Mutating a minibinder against an Asp23/Gls24 family protein

The target is an Asp23/Gls24 family envelope stress response protein from Eubacteriales: MNKKVNNTGASLRISNDVLTKIAEVAATEIRGVASEGEHLVICDKNMAQFTGKIMPQSPVKAVLKNDAVEVTVSIVVLQGFKAENVARSVQESVKSAIQNMAGISVSKVNVKIADIMLSKSAD

The starting design is a minibinder of 92 residues: SFRAEVVDPNRIVVDLRLSESGLRLFRRNLRFLERVLRKLGKEFEIRVDGDVVEVRVNGYRVRIPIYRREDADPDERAAIRALFFRLLLIIS

Folding the sequences together gives this model.
């Protein structure tokens, strides 16, 4: 008689790798966010000068704090879009995606504007 | 709600009862999951045959028969979220 309930499933959690991929997919869907295929464009030129010792490898970080997830997303905004509007849209998209897919509360989505990309096709 | 019996931990069957709005939410989540799986670079298969969805990933085979409902059920959104949470755990 197998009436076992998976109560221990609450101690399992979704990996940071999966959470960051959810966030990245959500961010690349926003108009005005620079992407290469399904990947966010990475800009690390300013980080190398200031941090020397620490170089972020991923444009997305997810951290569990107080039973909620804090996400930081670094984006490059395309020329012709208002950075504040793009950032707000990214915040909403990332929060919605994680909460709808993973059912985890998102306490904060920090969007960093790493650069503004000049379009080569717009002369 | 749903009920799962674990006879083989890698073969899971989850029955869902969904209204039309529940089905739209399920399909949206399924498309999003597929995109996440592609970014993770995992080998996977998602097969849709009528009202039966099958997901194979990380050695798991999850079969999801969907039974249509006329009226929306307040619990159907929670059931969808629980299923996708379980799928995200499997791919984690």
């Amino acid at each position: 008689m197998n009436k076992k309930v998976n109560n221990t499933g609450a101690s399992l959690r979704i990996s940071n790798d999966v959470l960051t991929k959810i966030a990245e997919v959500a961010a690349t869907e926003i108009r005005g966010v620079a992407s290469e295929g399904e990947h966010l464009v990475i800009c690390d030129k300013n980080m190398a000068q200031f941090t020397g010792k620490i170089m972020p490898q991923s444009p997305v970080k997810a951290v569990l704090k107080n039973d909620a997830v804090e996400v930081t997303v670094s984006i490059v905004v395309l020329q012709g879009f208002k950075a504040e509007n793009v950032a707000r849209s990214v915040q909403e998209s990332v929060k919605s995606a994680i909460q709808n897919m993973a059912g985890i509360s998102v306490s904060k989505v920090n969007v960093k504007i790493a650069d503004i990309m000049l379009s080569k096709s717009a002369d | 709600s749903f009920r799962a019996e674990v006879v083989d931990p890698n073969r899971i069957v989850v029955d869902l009862r969904l209204s039309e709005s529940g089905l739209r939410l399920f399909r949206r989540n399924l498309r999003f999951l597929e995109r996440v799986l592609r970014k993770l670079g995992k080998e996977f298969e998602i097969r849709v045959d009528g009202d039966v969805v099958e997901v194979r990933v990380n050695g798991y085979r999850v079969r999801i028969p969907i039974y249509r409902r006329e009226d929306a059920d307040p619990d159907e959104r929670a059931a969808i979220r629980a299923l996708f949470f379980r799928l995200l755990l499997i791919i984690s």

All structures and binding outcomes here are computed predictions, and none is an experimental measurement.

What does R38→N + L88→I do to the starting design, where binder R38 forms a salt bridge with target E38 and binder L88 sits against target I14, I22, M101 and A102? Predicted binding is about the same, so the starting design remains the parent, the design that receives the next mutations. The salt bridge disappears, and I88 trades target I22 for V18. Its similar hydrophobic bulk may explain the tolerance.

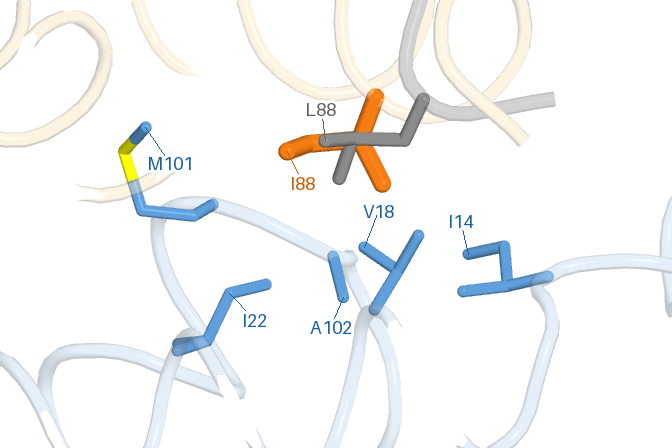
L88→I is shown among target I14, V18, I22, M101 and A102, with the old side chain gray, the new one orange and target residues blue. The close-ups each come from a single predicted structure, whose polar contacts are dashed; the text goes by what most predictions agree on, which may be fewer bonds.

Binder R81, on the second helix, only grazes target N100, so what comes of R81→T? The mutation is predicted to strengthen binding, and this mutant becomes the parent. T81 hydrogen-bonds to the backbone of target N100, binder R77 also bonds to N100, and binder R31 gains a salt bridge with target E29. A short polar side chain probably fits this close approach better than a long, flexible one.

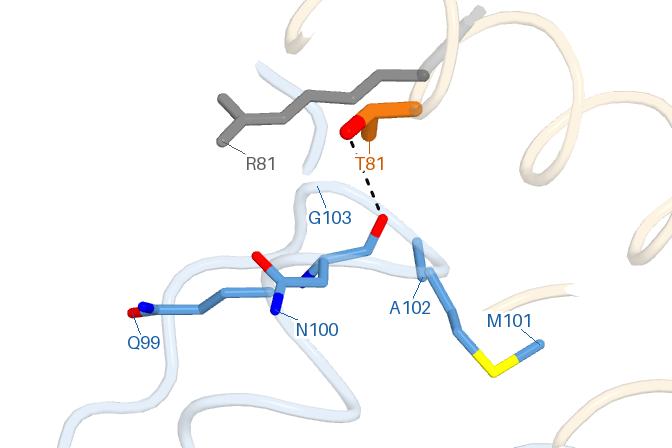
R81→T is shown beside target Q99 through G103.

How does L88→W fare, given that the binder's leucine lies among target I14, V18, I22, M101 and A102? It is predicted to weaken binding. The tryptophan keeps most of these neighbors and bonds to the M101 backbone, but on the binder's first helix, L25 and N29 lose their contacts with target N100 and R31 loses its salt bridge. The large ring seems to be accommodated at that helix's expense.

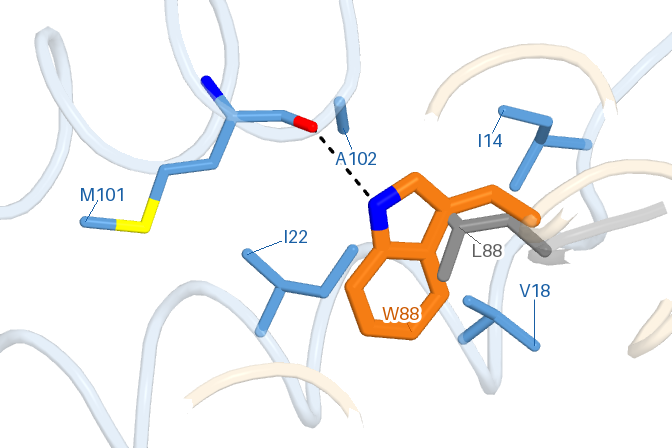
L88→W is shown among target I14, V18, I22, M101 and A102.

On the first helix, binder F32 rests against target V25, A26, E29, A97 and M101, and binder L40 against target D17 and K21. What follows from F32→L + L40→Q? The pair is predicted to weaken binding greatly. The mutant cannot be placed reliably on the target, so there are no contacts to interpret. Lost hydrophobic surface is a possible cause, but neither mutation can be singled out.

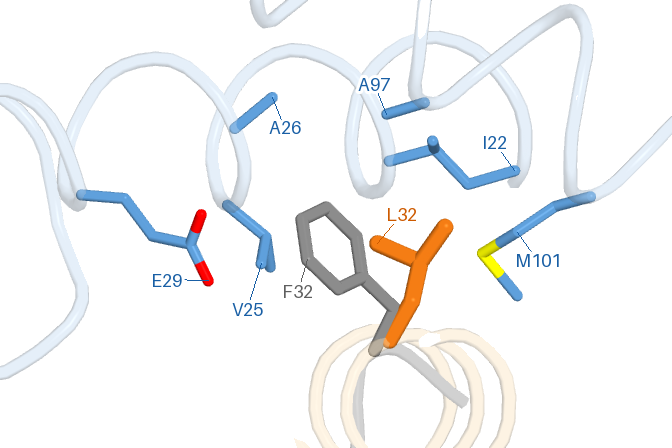
F32→L is overlaid on the parent's pose near target I22, V25, A26, E29, A97 and M101.

What about F32→W + L89→Y, which enlarges that phenylalanine and replaces a second-helix leucine touching target R13 and I14? This too is predicted to weaken binding severely, again without a trustworthy model of the complex. Either larger side chain might crowd the interface.

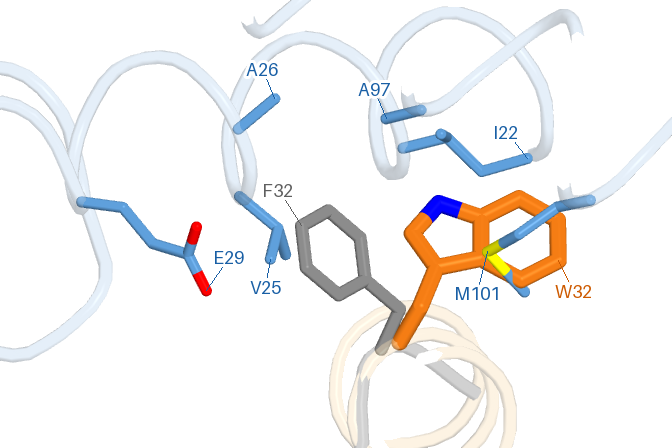
F32→W is overlaid on the parent's pose near target I22, V25, A26, E29, A97 and M101.

Binder N29 bonds to the backbone of target N100 and touches M101. Farther along the first helix, K39 lies against target K21 and V25, pairs with the charge of E24, and hydrogen-bonds to H39 and the E38 backbone. What happens with N29→I + K39→Y? Predicted binding weakens sharply, and the binder's placement becomes uncertain. Lost polar bonds or the tyrosine's bulk could be responsible.

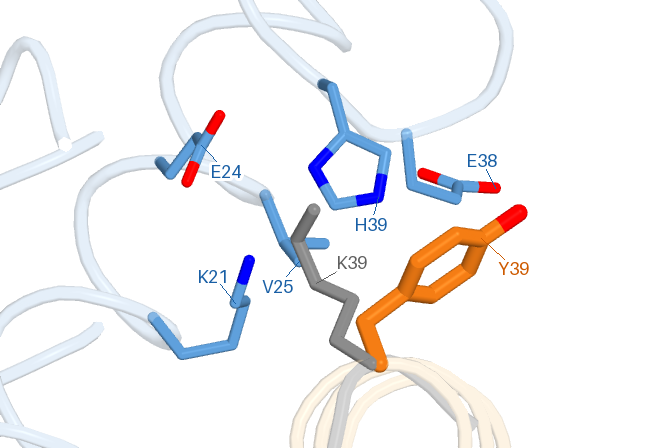
K39→Y is shown with target K21, E24, V25, E38 and H39.

Binder P65, on the fourth strand, makes no lasting target contact, while F85, on the second helix, touches target I14 and A102 and shares a backbone hydrogen bond with M101. Where does P65→R + F85→H lead? It is predicted to strengthen binding greatly, and both mutations enter the parent. H85 keeps those contacts and adds a hydrogen bond to the backbone of target A102, and binder L89 gains a backbone bond with target S11. A ring that can both pack and hydrogen-bond plausibly suits this spot. R65 has no stable target partner either, but an indirect contribution cannot be excluded.

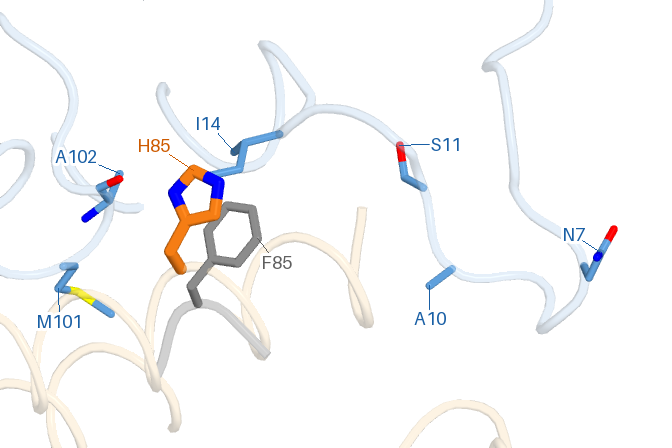
F85→H is shown with target N7, A10, S11, I14, M101 and A102.

Binder R28, on the first helix, brushes target E29, S93, S96, A97 and N100, and binder L88 still occupies its hydrophobic patch. What is the effect of R28→Y + L88→I? Together they are predicted to weaken binding by a wide margin. Y28 bonds to target E29, I88 loses target I22, and the binder shifts, giving up the contacts of L25 and N29 with target N100 and the R31 salt bridge. Since L88→I was tolerated earlier, the tyrosine is the likelier cause, though it is not tested alone.

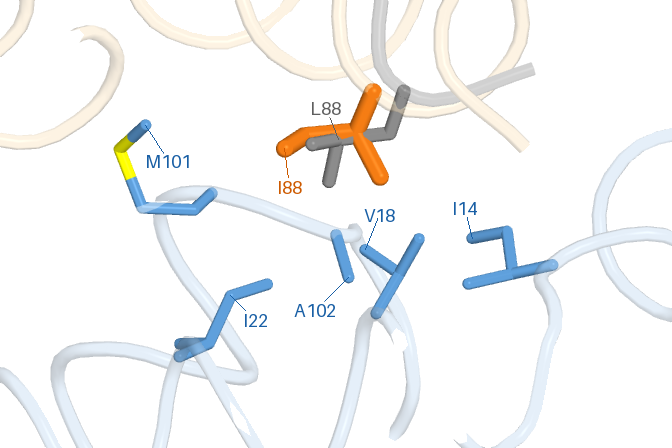
L88→I is shown with target I14, V18, I22, M101 and A102.

Binder L40 leans on target K21 in this parent, so how much does L40→P matter? It is predicted to weaken binding. The proline makes no sustained contact, and neighboring binder K39 loses its salt bridge with target E24. Proline lacks the backbone hydrogen that helices use for bonding, so it may distort this part of the first helix.

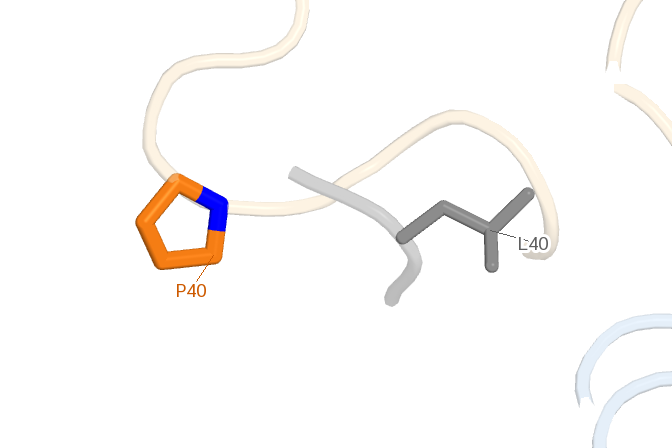
L40→P is shown with the parent overlaid on the mutant's pose and no target residue near enough to draw.

What results from V36→W + K39→L, where the first-helix valine touches target K21 and I22 and the lysine bonds to target E24, E38 and H39? Modelled binding weakens. W36 additionally reaches target V18, and L39 keeps the lysine's neighbors without its polar bonds. Binder I91 loses target V18, while binder L89 and S92 also lose contacts. The tryptophan may be displacing the binder's C-terminal end, but the two mutations' effects are not separated.

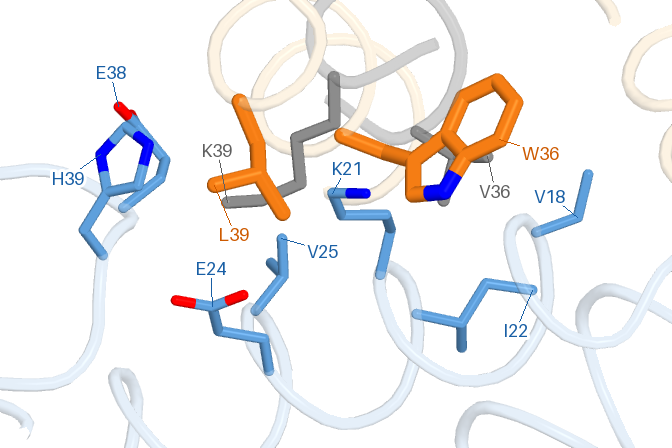
V36→W + K39→L is shown with target V18, K21, I22, E24, V25, E38 and H39.

How does the second helix take H85→M + L88→F, when both old residues contact target I14, M101 and A102? The mutations are predicted to weaken binding greatly. M85 loses target I14 and the hydrogen bond to A102, and F88 no longer touches A102. The first helix loses the same contacts as with L88→W, suggesting that a ring at position 88 is awkward, although the missing histidine may matter too.

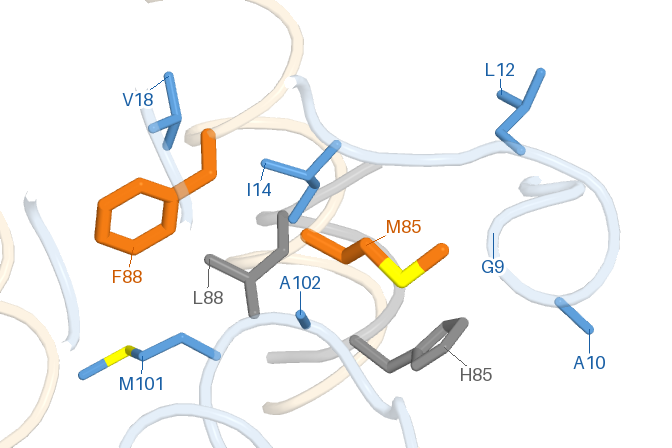
H85→M + L88→F is shown with target G9, A10, L12, I14, V18, M101 and A102.

Binder R35, on the first helix, touches target V25, hydrogen-bonds to T28 and forms a salt bridge with E29. Does R35→K make a difference? Predicted binding hardly changes, and the parent keeps its arginine. The lysine loses the bond to target T28 but retains V25 and the salt bridge and touches E38, so a long, positive side chain appears sufficient.

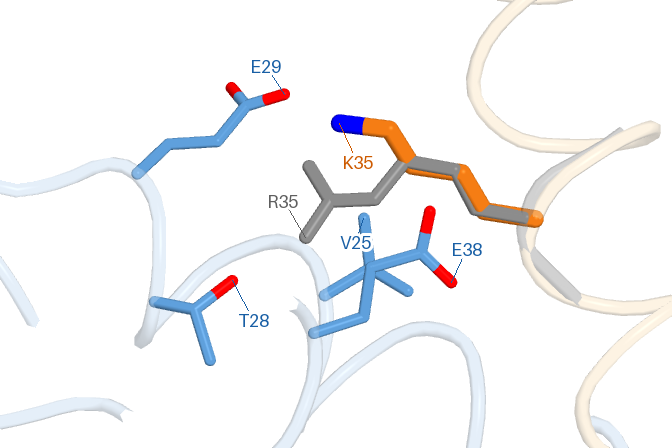
R35→K is shown beside target V25, T28, E29 and E38.

What does F32→I + K39→L bring, with binder F32 still against target V25, A26, E29, A97 and M101, and binder K39 still bonded to target E24, E38 and H39? The pair is predicted to strengthen binding and is carried forward. I32 gives up target A26 and A97 but reaches I22, and L39 lies against target K21, E38 and H39. Binder R28 now hydrogen-bonds to target S93 and S96, perhaps because the smaller residue at 32 lets it settle. K39→L also appeared in a mutant with weaker predicted binding, so the credit belongs to the combination.

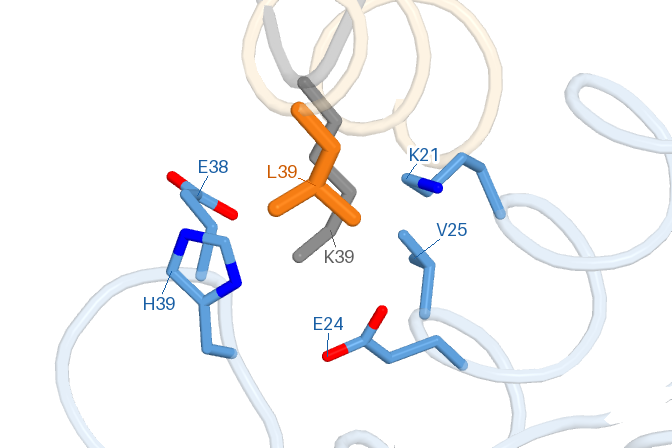
K39→L is shown with target K21, E24, V25, E38 and H39.

What if L39→A then shortens the binder leucine that touches target K21, E38 and H39? Binding is predicted to stay about level, and L39 remains in the parent. The alanine touches only target K21, while binder R35 gains a bond to the backbone of target G37. The leucine's extra packing seems to add little, or the new bond compensates for it.

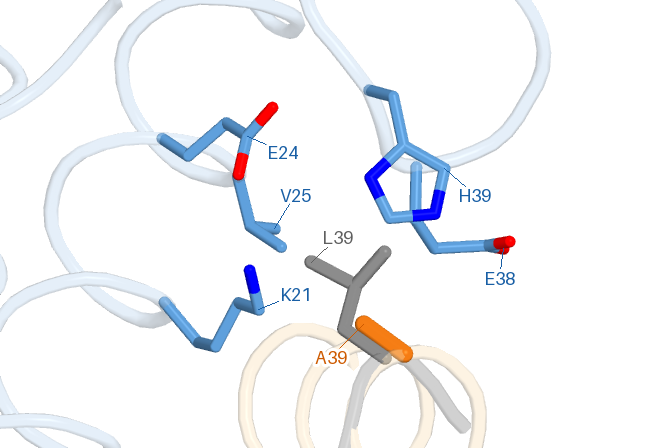
L39→A is shown with target K21, E24, V25, E38 and H39.

Binder L89 rests on target R13 and I14 and shares a backbone bond with S11, so what does L89→H change? Predicted binding is essentially unchanged, and the mutation is not kept. The histidine loses target I14 and S11 but stays against R13 and bonds to its backbone, which may be an even trade.

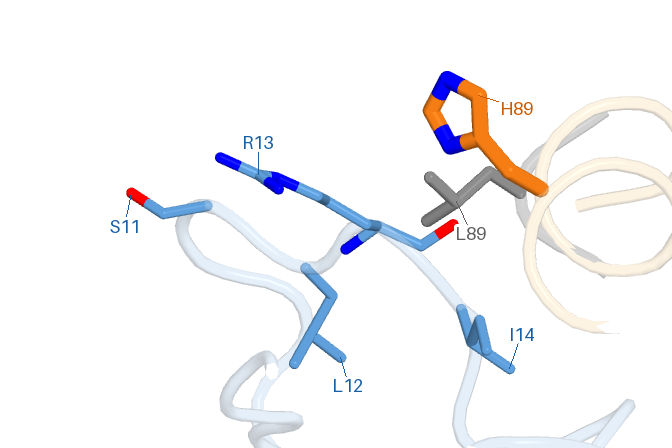
L89→H is shown beside target S11, L12, R13 and I14.

And what of A4→V + L89→V, which replaces that same leucine along with a binder loop alanine that has no regular target contact? Computed binding is again much the same, and the parent stands. V4 does not engage the target, and V89 keeps only target R13. Position 89 appears to have contacts to spare.

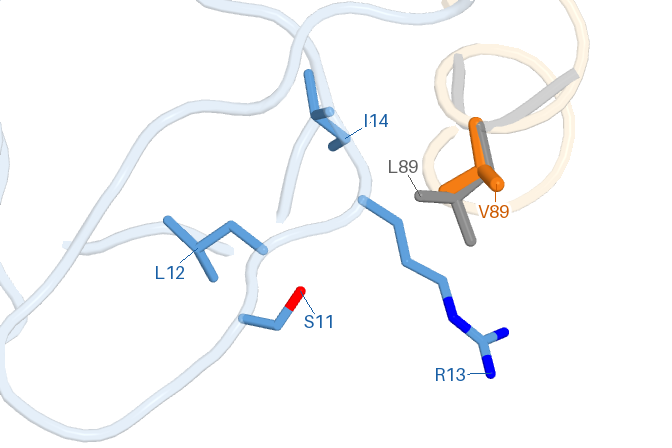
L89→V is shown beside target S11, L12, R13 and I14.

The best design overall carries F32→I + K39→L + P65→R + R81→T + F85→H and is predicted to bind far more strongly than the start: SFRAEVVDPNRIVVDLRLSESGLRLFRRNLRILERVLRLLGKEFEIRVDGDVVEVRVNGYRVRIRIYRREDADPDERAAITALFHRLLLIIS

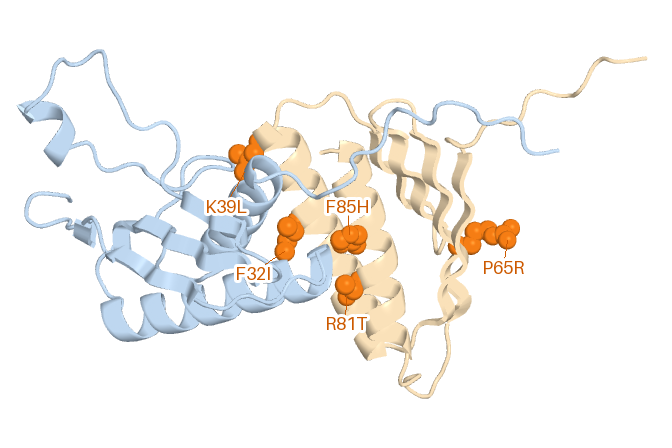
The final complex is shown with the target pale blue, the binder pale orange and the side chains that differ from the start as orange spheres.

The predictions favor a binder whose two helices cover the hydrophobic surface formed by target I14, V18, I22, V25, M101 and A102. Moderately sized aliphatic side chains serve well here, namely binder I32, V36 and L88, supported by L40 against target K21.

Around this core, they favor compact polar side chains that reach the target's backbone: binder N29 and T81 at target N100, and binder H85 at target A102. Of the retained mutations, only R81→T shows its benefit alone. Positive residues at binder positions 28 and 35 complement target E29 and E38, with R28 also bonding to target S93 and S96. There is latitude at the binder's edges, where position 35 accepts lysine, 39 accepts leucine or alanine, and 89 accepts leucine, histidine or valine.

The predictions argue against tryptophan at binder position 88 and proline at 40. Less certainly, because these mutations came in pairs, they also disfavor new or larger aromatic rings at 28, 32, 36, 39 and 89, phenylalanine at 88, nonpolar replacements for N29 and H85, and the combination F32→L + L40→Q.